Client: The target is a phage gp6-like head-tail connector protein from Comamonadaceae: MADYPLQVDDLVRDQGGTLSPETRDRAIASALLRYSADFPRDLVEDVTWPALGVFGPVPSDWSDGAVLRGAEYPIGQQPPAVAHVGAYRMSGNAWGLEAVQALPAGALVRVAYAADHTLDSIPARHSLAVAQFAASLLCHQLATFFSGQRETTMGSDASQTETRAREYAARAKELRTAYYVGTNQPDPYARPAASTGSGEAPAAAFVAWPGRTRNRLVRGVL

The starting minibinder is: SDEERERIAEERALRYAEELYRYYKEYRAGADDEDEADRLRAIYLEQWEGLLEFLYAHPDASDEEAQRAFRRHLRNFERAARR

Structure prediction before any mutation:
């Protein structure tokens, strides 16, 4: 199950070709970021300090979304020796490590960090769930698209457009739920049973992007 | 010996690295945005590299000579940082 674009297309079923392949690719990227937040890709790498000083290189799989977990120097002591380092951005979109105390040239520093997943790093047991989340984002966009057409459409055409909007909204909700089920997580978007008798999905499903609605995406990891 | 001379330079460099870094941290704490922080870091690295070159090129330097080099690079850092 490694062909995410094909699987997402099959889940969305955009018969009219309303969404571009580029839009699908962005939804897959968004799902990958959602998954990375829910299931961090934890890595450990020994980096070499190239010159005496406080600045050193980041690990090889470091990315803009990576989170430093900690560092050990010297390596191999009991209990492990804690090196106090932080990550910083350099010009040209490069990254580096900054140590509180200067380290000698050639020092090996064991760095623990979380990086973003790639499509190849997602465990097979979660691959369908990630595709389902991406498809849910696309279905939400389709529902929004057809809801907007309803305002400018009259007569029986408005009824057909409203039906399509509701169908995609329902599909988006099902796919979002399947992501949380497939990854064995509580659905942070679920409503109390008494309030959900109508079955209507919240607008912008799990798009509770930072600070605008009742988003409960990820607890702070700092 | 060459090995002892390099060890002396390294020991001095480790001490002065911490001292120069403390001044950098004070200026960094006052930075208003990420661009200013990046500018200050670049100035610090320039002066640190210059001091490091001096210490490794002159392991026979007296403690007073090494201290003068440190103060020179610190003054250069502070002057550039205040701009």
């Amino acid at each position: 199950m490694a062909d995410y674009p094909l699987q997402v297309d099959d889940l969305v079923r955009d018969q009219g070709g309303t969404l571009s392949p580029e839009t699908r690719d962005r939804a897959i990227a968004s799902a990958l970021l959602r998954y990375s937040a829910d299931f961090p890709r934890d890595l450990v790498e020994d980096v070499t300090w190239p010159a005496l000083g406080v600045f050193g290189p980041v690990p090889s799989d470091w990315s803009d979304g990576a989170v430093l977990r900690g560092a050990e120097y010297p390596i191999g002591q009991q209990p492990p020796a804690v090196a106090h380092v932080g990550a910083y951005r350099m010009s040209g979109n490069a990254w580096g490590l900054e140590a509180v105390q200067a380290l000698p040239a050639g020092a090996l520093v064991r760095v623990a960090y979380a990086a973003d997943h790639t499509l190849d790093s997602i465990p097979a047991r979660h691959s369908l769930a990630v595709a389902q989340f991406a498809a849910s984002l696309l279905c939400h966009q389709l529902a929004t698209f057809f809801s907007g057409q309803r305002e400018t459409t009259m007569g029986s055409d408005a009824s057909q457009t409203e039906t399509r909007a509701r169908e995609y909204a329902a599909r988006a909700k099902e796919l979002r739920t399947a992501y949380y089920v497939g990854t064995n997580q509580p659905d942070p978007y679920a409503r109390p049973a008494a309030s959900t008798g109508s079955g209507e999905a919240p607008a912008a499903a799990f798009v509770a992007w930072p600070g605008r609605t009742r988003n409960r995406l990820v607890r702070g990891v700092l | 010996s060459d090995e002892e001379r390099e060890r002396i330079a390294e020991e001095r460099a480790l001490r002065y690295a911490e001292e120069l870094y403390r001044y950098y941290k004070e200026y960094r704490a006052g930075a208003d945005d990420e661009d200013e922080a990046d500018r200050l870091r670049a100035i610090y690295l320039e002066q640190w590299e210059g001091l490091l070159e001096f210490l490794y090129a002159h392991p026979d330097a007296s403690d007073e000579e090494a201290q003068r080099a440190f103060r020179r690079h610190l003054r250069n850092f502070e002057r550039a940082a205040r701009r």

Consultant: Every structure and every effect on binding here is a computed judgment of a modelled interface, not a measurement.

Client: Take glutamate 10 to leucine with alanine 13 to histidine, in the binder's first helix. Glu10 grazes the target's Leu52 and Pro104, and Ala13 rests on that leucine. Stronger binder or weaker?

Consultant: Weaker, by prediction, with no reliable pose. Histidine may crowd the target's Leu52, but the two mutations cannot be judged separately here.

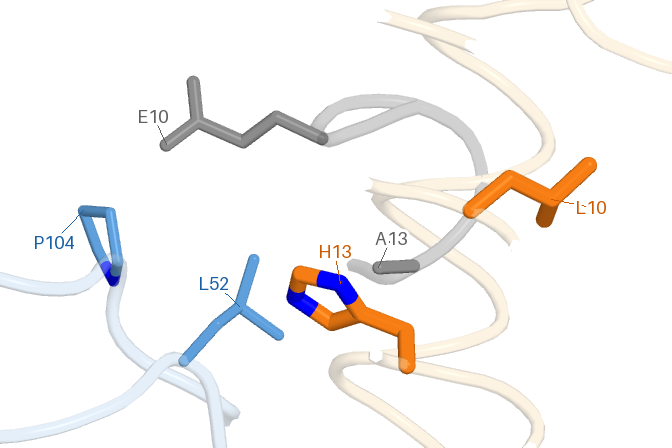
Glutamate 10 to leucine and alanine 13 to histidine, overlaid on the parent pose near target Leu52 and Pro104, with old side chains gray, new ones orange and target residues blue. These views use one predicted model apiece and draw its polar contacts as dashes; the text counts only contacts that most of the models share.

Client: In the second helix, try arginine 41 to isoleucine with tyrosine 44 to phenylalanine. Arg41 lies against target Phe55 and Tyr88, and Tyr44 against Val54 and Phe55. Gain or loss?

Consultant: A predicted loss, and the binder's placement becomes uncertain. Arginine's reach and charge could matter, as could tyrosine's hydroxyl.

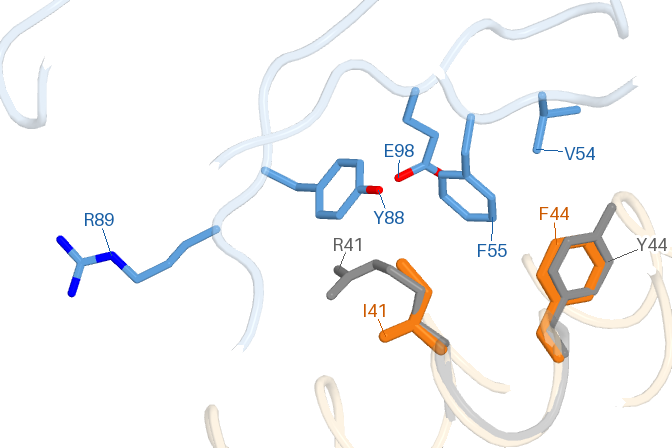
Arginine 41 to isoleucine and tyrosine 44 to phenylalanine, overlaid on the parent pose near target Val54, Phe55 and Tyr88.

Client: How does affinity change with alanine 13 to isoleucine alone, where the methyl meets target Leu52?

Consultant: Predicted affinity falls, and no convincing complex emerges. Isoleucine is hydrophobic, but its branched bulk probably doesn't fit so close to the target.

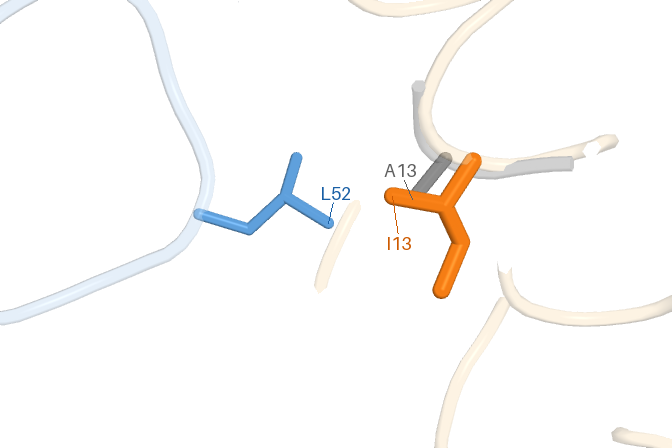
Alanine 13 to isoleucine, overlaid on the parent pose beside target Leu52.

Client: Tyr24, in the first helix, only brushes target Glu98. With tyrosine 24 to phenylalanine, is binding increased, decreased or unchanged?

Consultant: Greatly increased in the prediction, so this becomes the parent sequence. Phe24 settles against target Phe55. Binder Asp38 also gains contact with target Met90, while binder Trp48 leaves target Gly53. Removing the hydroxyl plausibly lets the ring sit in a nonpolar patch without burying a polar group.

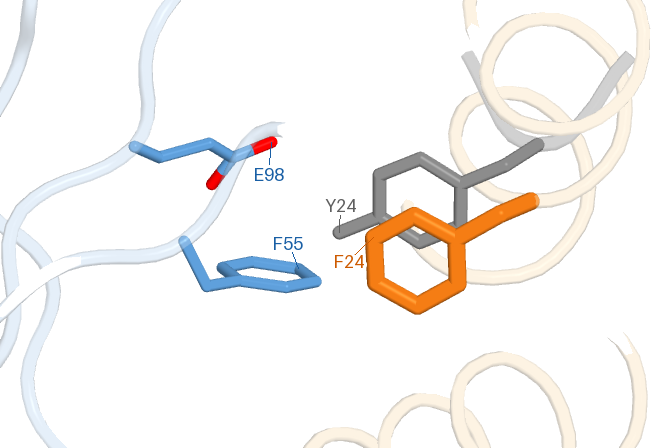
Tyrosine 24 to phenylalanine, with target Phe55 and Glu98.

Client: Alanine 13 to glycine removes the methyl resting on target Leu52. Is that mutant the better binder?

Consultant: No, it is predicted to be worse. Gly13 hardly reaches the leucine, and glycine also tends to loosen helices. Given the isoleucine result, alanine seems about the right size.

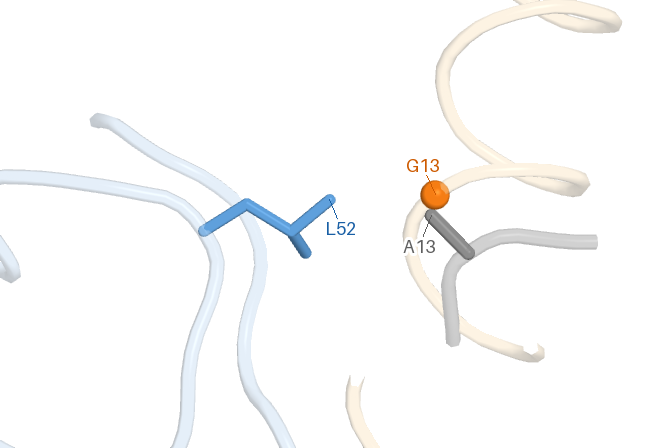
Alanine 13 to glycine, beside target Leu52.

Client: Binder Tyr44 now leans on target Phe55. Would tyrosine 44 to valine raise or lower binding?

Consultant: Lower it, the prediction says. Val44 still meets Phe55, but binder Tyr21 also comes against that ring and loses its packing and hydrogen bond with target Glu98. The smaller side chain may let the interface shift unfavorably.

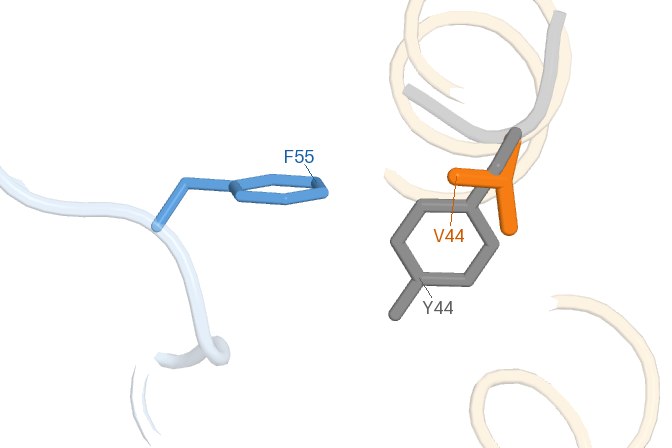
Tyrosine 44 to valine beside target Phe55, with the parent binder overlaid on the new pose.

Client: Tyr21, in the first helix, touches target Val54 and Glu98 and hydrogen-bonds to the glutamate. Does tyrosine 21 to leucine give a stronger or weaker binder?

Consultant: A much weaker one, as modelled. Leu21 keeps Val54 but loses Glu98, and binder Leu14 comes away from target Ala102. This position likely needs a hydrogen-bond donor for the carboxylate, which leucine's side chain lacks.

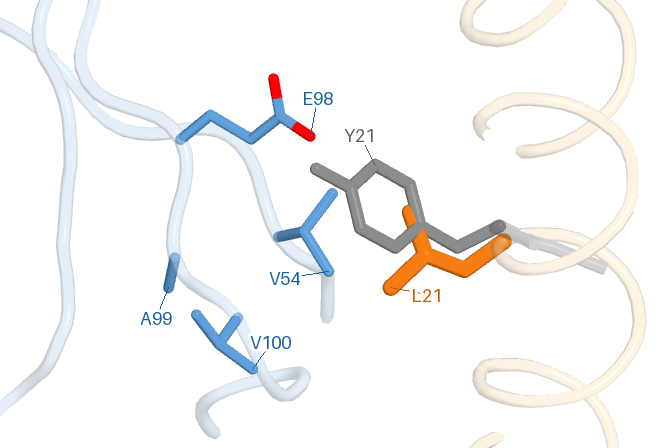
Tyrosine 21 to leucine, with target Val54, Glu98, Ala99 and Val100.

Client: Consider arginine 28 to tyrosine with arginine 41 to isoleucine. Arg28, in the first helix, forms a salt bridge with target Glu98, while Arg41 covers target Phe55 and Tyr88. Gain or loss?

Consultant: A large predicted loss, without a dependable pose. Tyrosine cannot make the salt bridge, and isoleucine lacks arginine's reach. Either could be responsible.

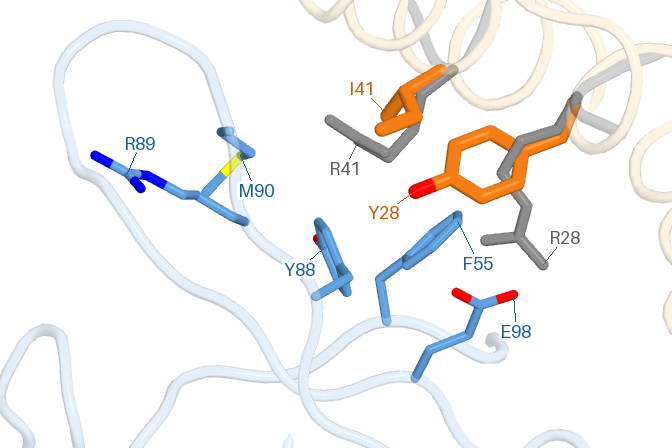
Arginine 28 to tyrosine and arginine 41 to isoleucine, overlaid on the parent pose near target Phe55, Tyr88 and Glu98.

Client: Trp48, in the second helix, lies against target Leu52 and hydrogen-bonds to its backbone. What does tryptophan 48 to tyrosine do to affinity?

Consultant: Predicted affinity drops sharply, and the binding mode is unresolved. The indole offers a broad face and an NH donor together. Tyrosine's hydroxyl sits elsewhere, so it probably cannot do both jobs.

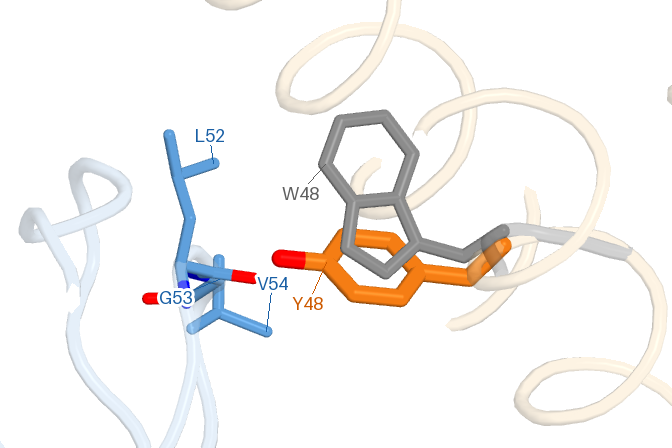
Tryptophan 48 to tyrosine, overlaid on the parent pose near target Leu52, Gly53 and Val54.

Client: How would you classify arginine 41 to phenylalanine, at the position against target Phe55 and Tyr88?

Consultant: Predicted binding is greatly decreased, with no trustworthy pose. Aromatic neighbors apparently don't call for another ring. Arginine's flexible chain and flat, charged tip may suit them better, which also fits the mutants containing Ile41.

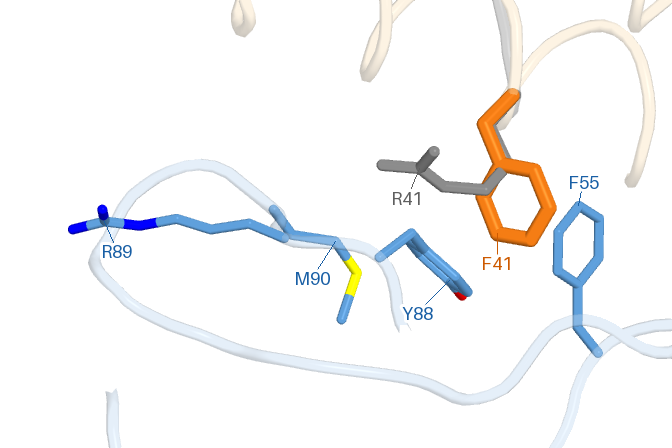
Arginine 41 to phenylalanine, overlaid on the parent pose near target Phe55, Tyr88, Arg89 and Met90.

Client: Asp38, in the second helix, touches target Met90 and hydrogen-bonds to the backbone and side chain of target Ser91. Is aspartate 38 to serine the better binder?

Consultant: No, predicted far worse. Ser38 retains only the bond to Ser91's backbone. A short hydroxyl seems unable to replace a carboxylate that accepts hydrogen bonds from different directions.

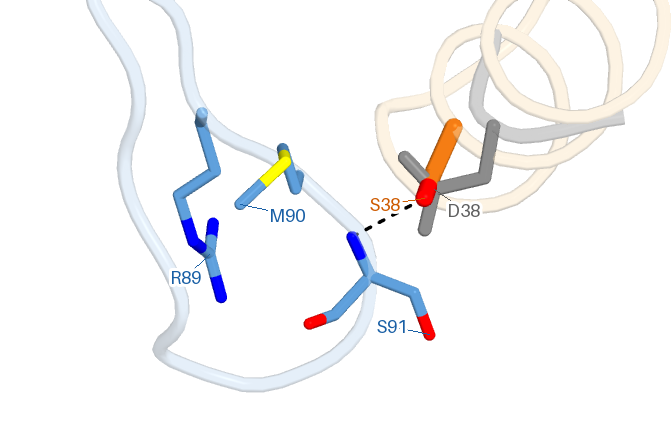
Aspartate 38 to serine, with target Arg89, Met90 and Ser91.

Client: Binder Glu10 skims target Leu52 and Pro104. Would glutamate 10 to aspartate raise or lower binding?

Consultant: It is expected to lower it. Asp10 keeps the charge and a faint touch on Leu52, but misses Pro104. So slight a contact explains little; aspartate's poorer fit in helices may contribute.

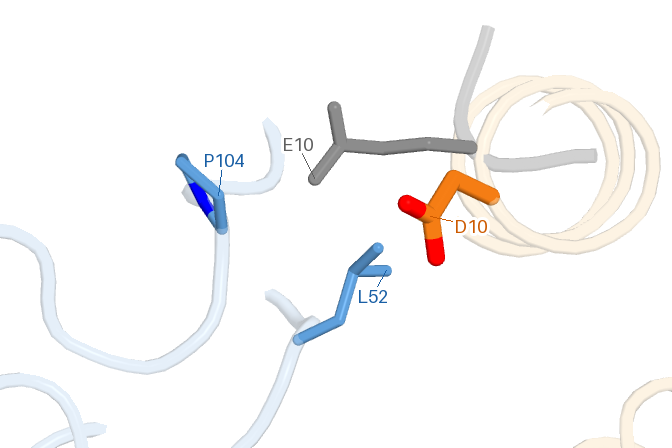
Glutamate 10 to aspartate, with target Leu52 and Pro104.

Client: Combine phenylalanine 24 to methionine with aspartate 38 to serine. Phe24 sits on target Phe55, and Asp38 holds target Met90 and Ser91. Stronger or weaker?

Consultant: Predicted weaker, though less drastically than with Ser38 alone. Met24 only grazes target Phe55 and Glu98, while Ser38 touches Met90 and bonds to the backbone of target Arg89. Binder Arg41 gains a salt bridge to Glu98, and binder Tyr44 reaches target Val54. That rearrangement may partly offset the lost contacts.

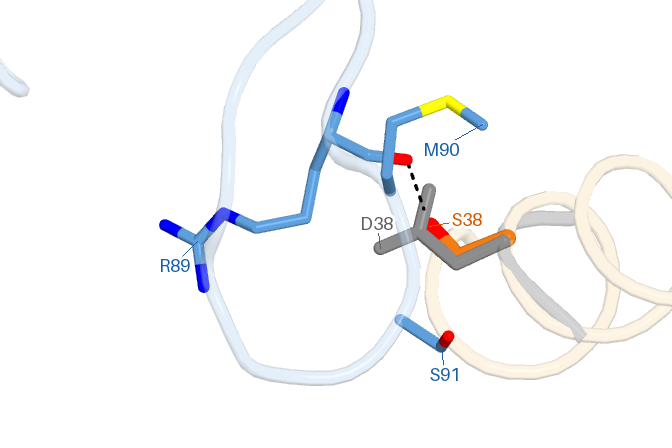
Aspartate 38 to serine near target Arg89, Met90 and Ser91, with the parent binder overlaid on the new pose.

Client: Take phenylalanine 24 to tyrosine with leucine 45 to isoleucine. These residues contact target Phe55 from the first and second helices, respectively. Gain or loss?

Consultant: A heavy computed loss, leaving the pose in doubt. Restoring the hydroxyl undoes the earlier favorable mutation, so it probably contributes. Isoleucine's own effect is unknown.

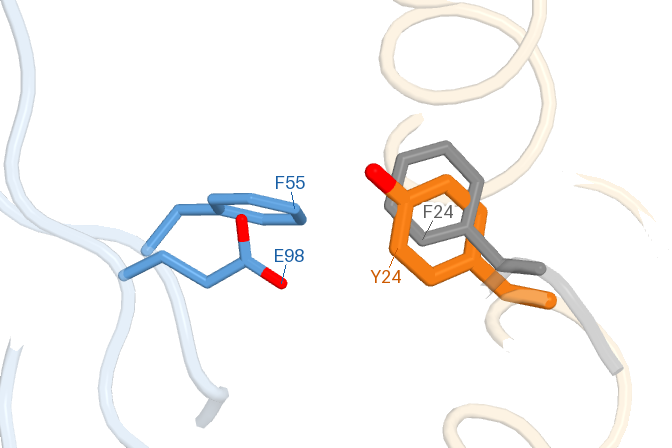
Phenylalanine 24 to tyrosine, with target Phe55 and Glu98.

Client: Glu34, in the second helix, makes a salt bridge with target Arg89. How does affinity respond to glutamate 34 to leucine?

Consultant: Predicted affinity rises, and this mutant is the new parent sequence. Leu34 nestles against target Arg89 and Ser91. A salt bridge at an interface's edge can be worth little in water, so covering arginine's hydrocarbon stem may pay more.

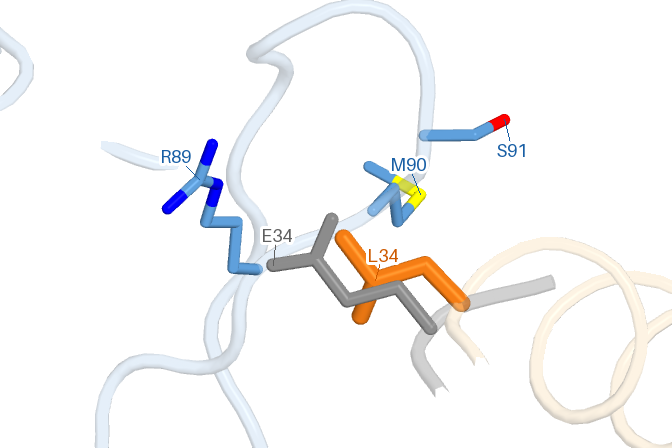
Glutamate 34 to leucine, with target Arg89, Met90 and Ser91.

Client: Arg5, early in the first helix, has no lasting target contact. Classify arginine 5 to lysine.

Consultant: Essentially unchanged in the prediction, so the parent sequence stays. Lys5 also makes no lasting contact, and it preserves the charge.

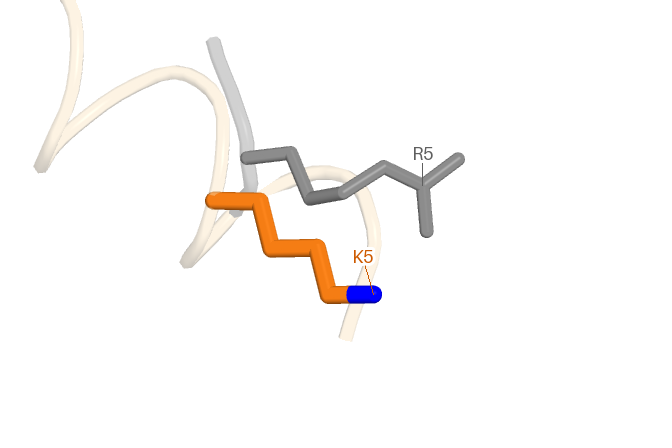
Arginine 5 to lysine, with no target residue close enough to draw.

Client: What about glutamate 10 to leucine alone, where the binder brushes target Leu52 and Pro104? Is it the better binder?

Consultant: No, predicted much worse, with no credible pose. The contacts don't explain this, since both neighbors are nonpolar. With the aspartate result, it suggests that glutamate's length and charge both matter.

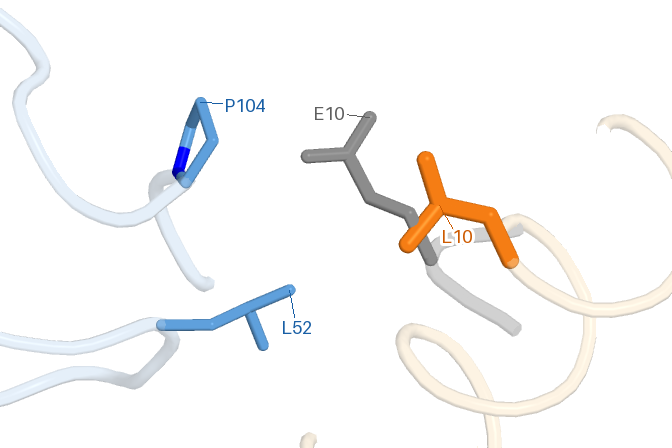
Glutamate 10 to leucine, overlaid on the parent pose near target Leu52 and Pro104.

Client: Try tyrosine 21 to histidine with glutamate 26 to arginine, both in the first helix. Tyr21 contacts target Val54 and hydrogen-bonds to Glu98; Glu26 has no persistent target contact. Would they raise or lower binding?

Consultant: Raise it, by prediction, and both carry forward. His21 preserves tyrosine's contacts, hydrogen bond included, while Arg26 stays clear of the target. Binder Leu14 gains target Pro104, and binder Glu18 meets target Ala102 and bonds to its backbone. A smaller donor may let the helix settle closer, though the charge reversal could also contribute.

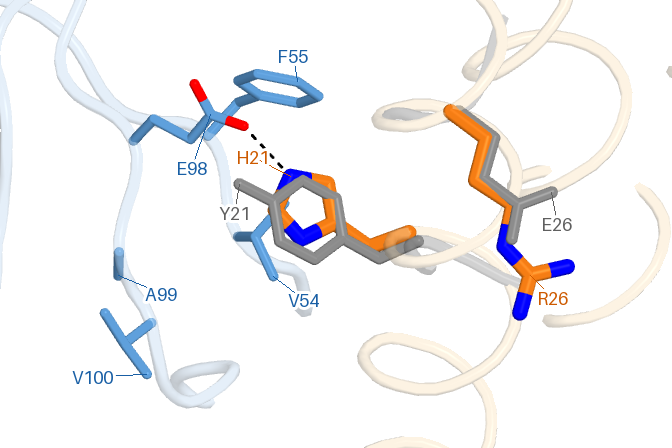
Tyrosine 21 to histidine and glutamate 26 to arginine, with target Val54, Phe55, Glu98, Ala99 and Val100.

Client: Which design is best overall?

Consultant: That one, with His21, Phe24, Arg26 and Leu34. It is predicted to bind far better than the start, with a confidently modelled interface: SDEERERIAEERALRYAEELHRYFKRYRAGADDLDEADRLRAIYLEQWEGLLEFLYAHPDASDEEAQRAFRRHLRNFERAARR

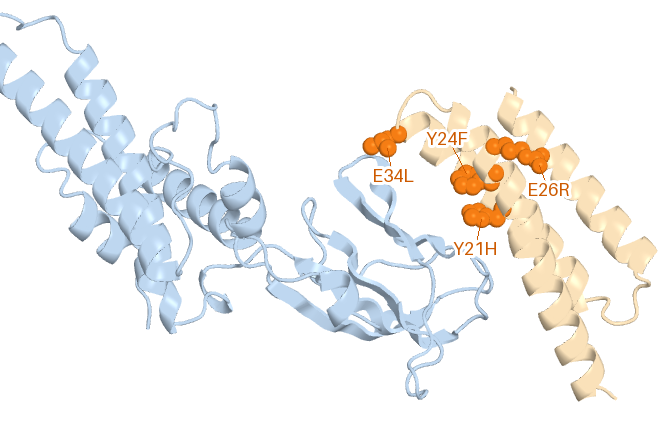
The final complex, with the target pale blue, the binder pale orange and side chains that differ from the start as orange spheres.

Client: What does this target want from a binder?

Consultant: The predictions favor close nonpolar packing on its loops, with well-placed polar partners on its strands. Target Phe55 is surrounded by binder Phe24, Arg41, Tyr44 and Leu45, with a plain aromatic ring preferred at 24, arginine at 41 and a large side chain at 44. Target Leu52 takes a small alanine at binder position 13 and a tryptophan at 48 that bonds to its backbone. Binder Leu14 and Glu18 engage the target loop around Ala102.

On the strands, target Glu98 pairs with a hydrogen-bond donor at binder position 21 and with binder Arg28. The stretch from target Arg89 to Ser91 favors leucine at binder position 34 and a carboxylate at 38, with binder Asp35 also bonding to Ser91.

In the binder, the predictions argue against bulk or glycine at 13, a hydroxyl on ring 24, shrinking 44 or 48, and serine at 38. They also favor keeping Glu10 despite its light contact. Adding hydrophobicity is no general recipe: it is predicted to help at 24 and 34, but to hurt at 10, 21 and 41.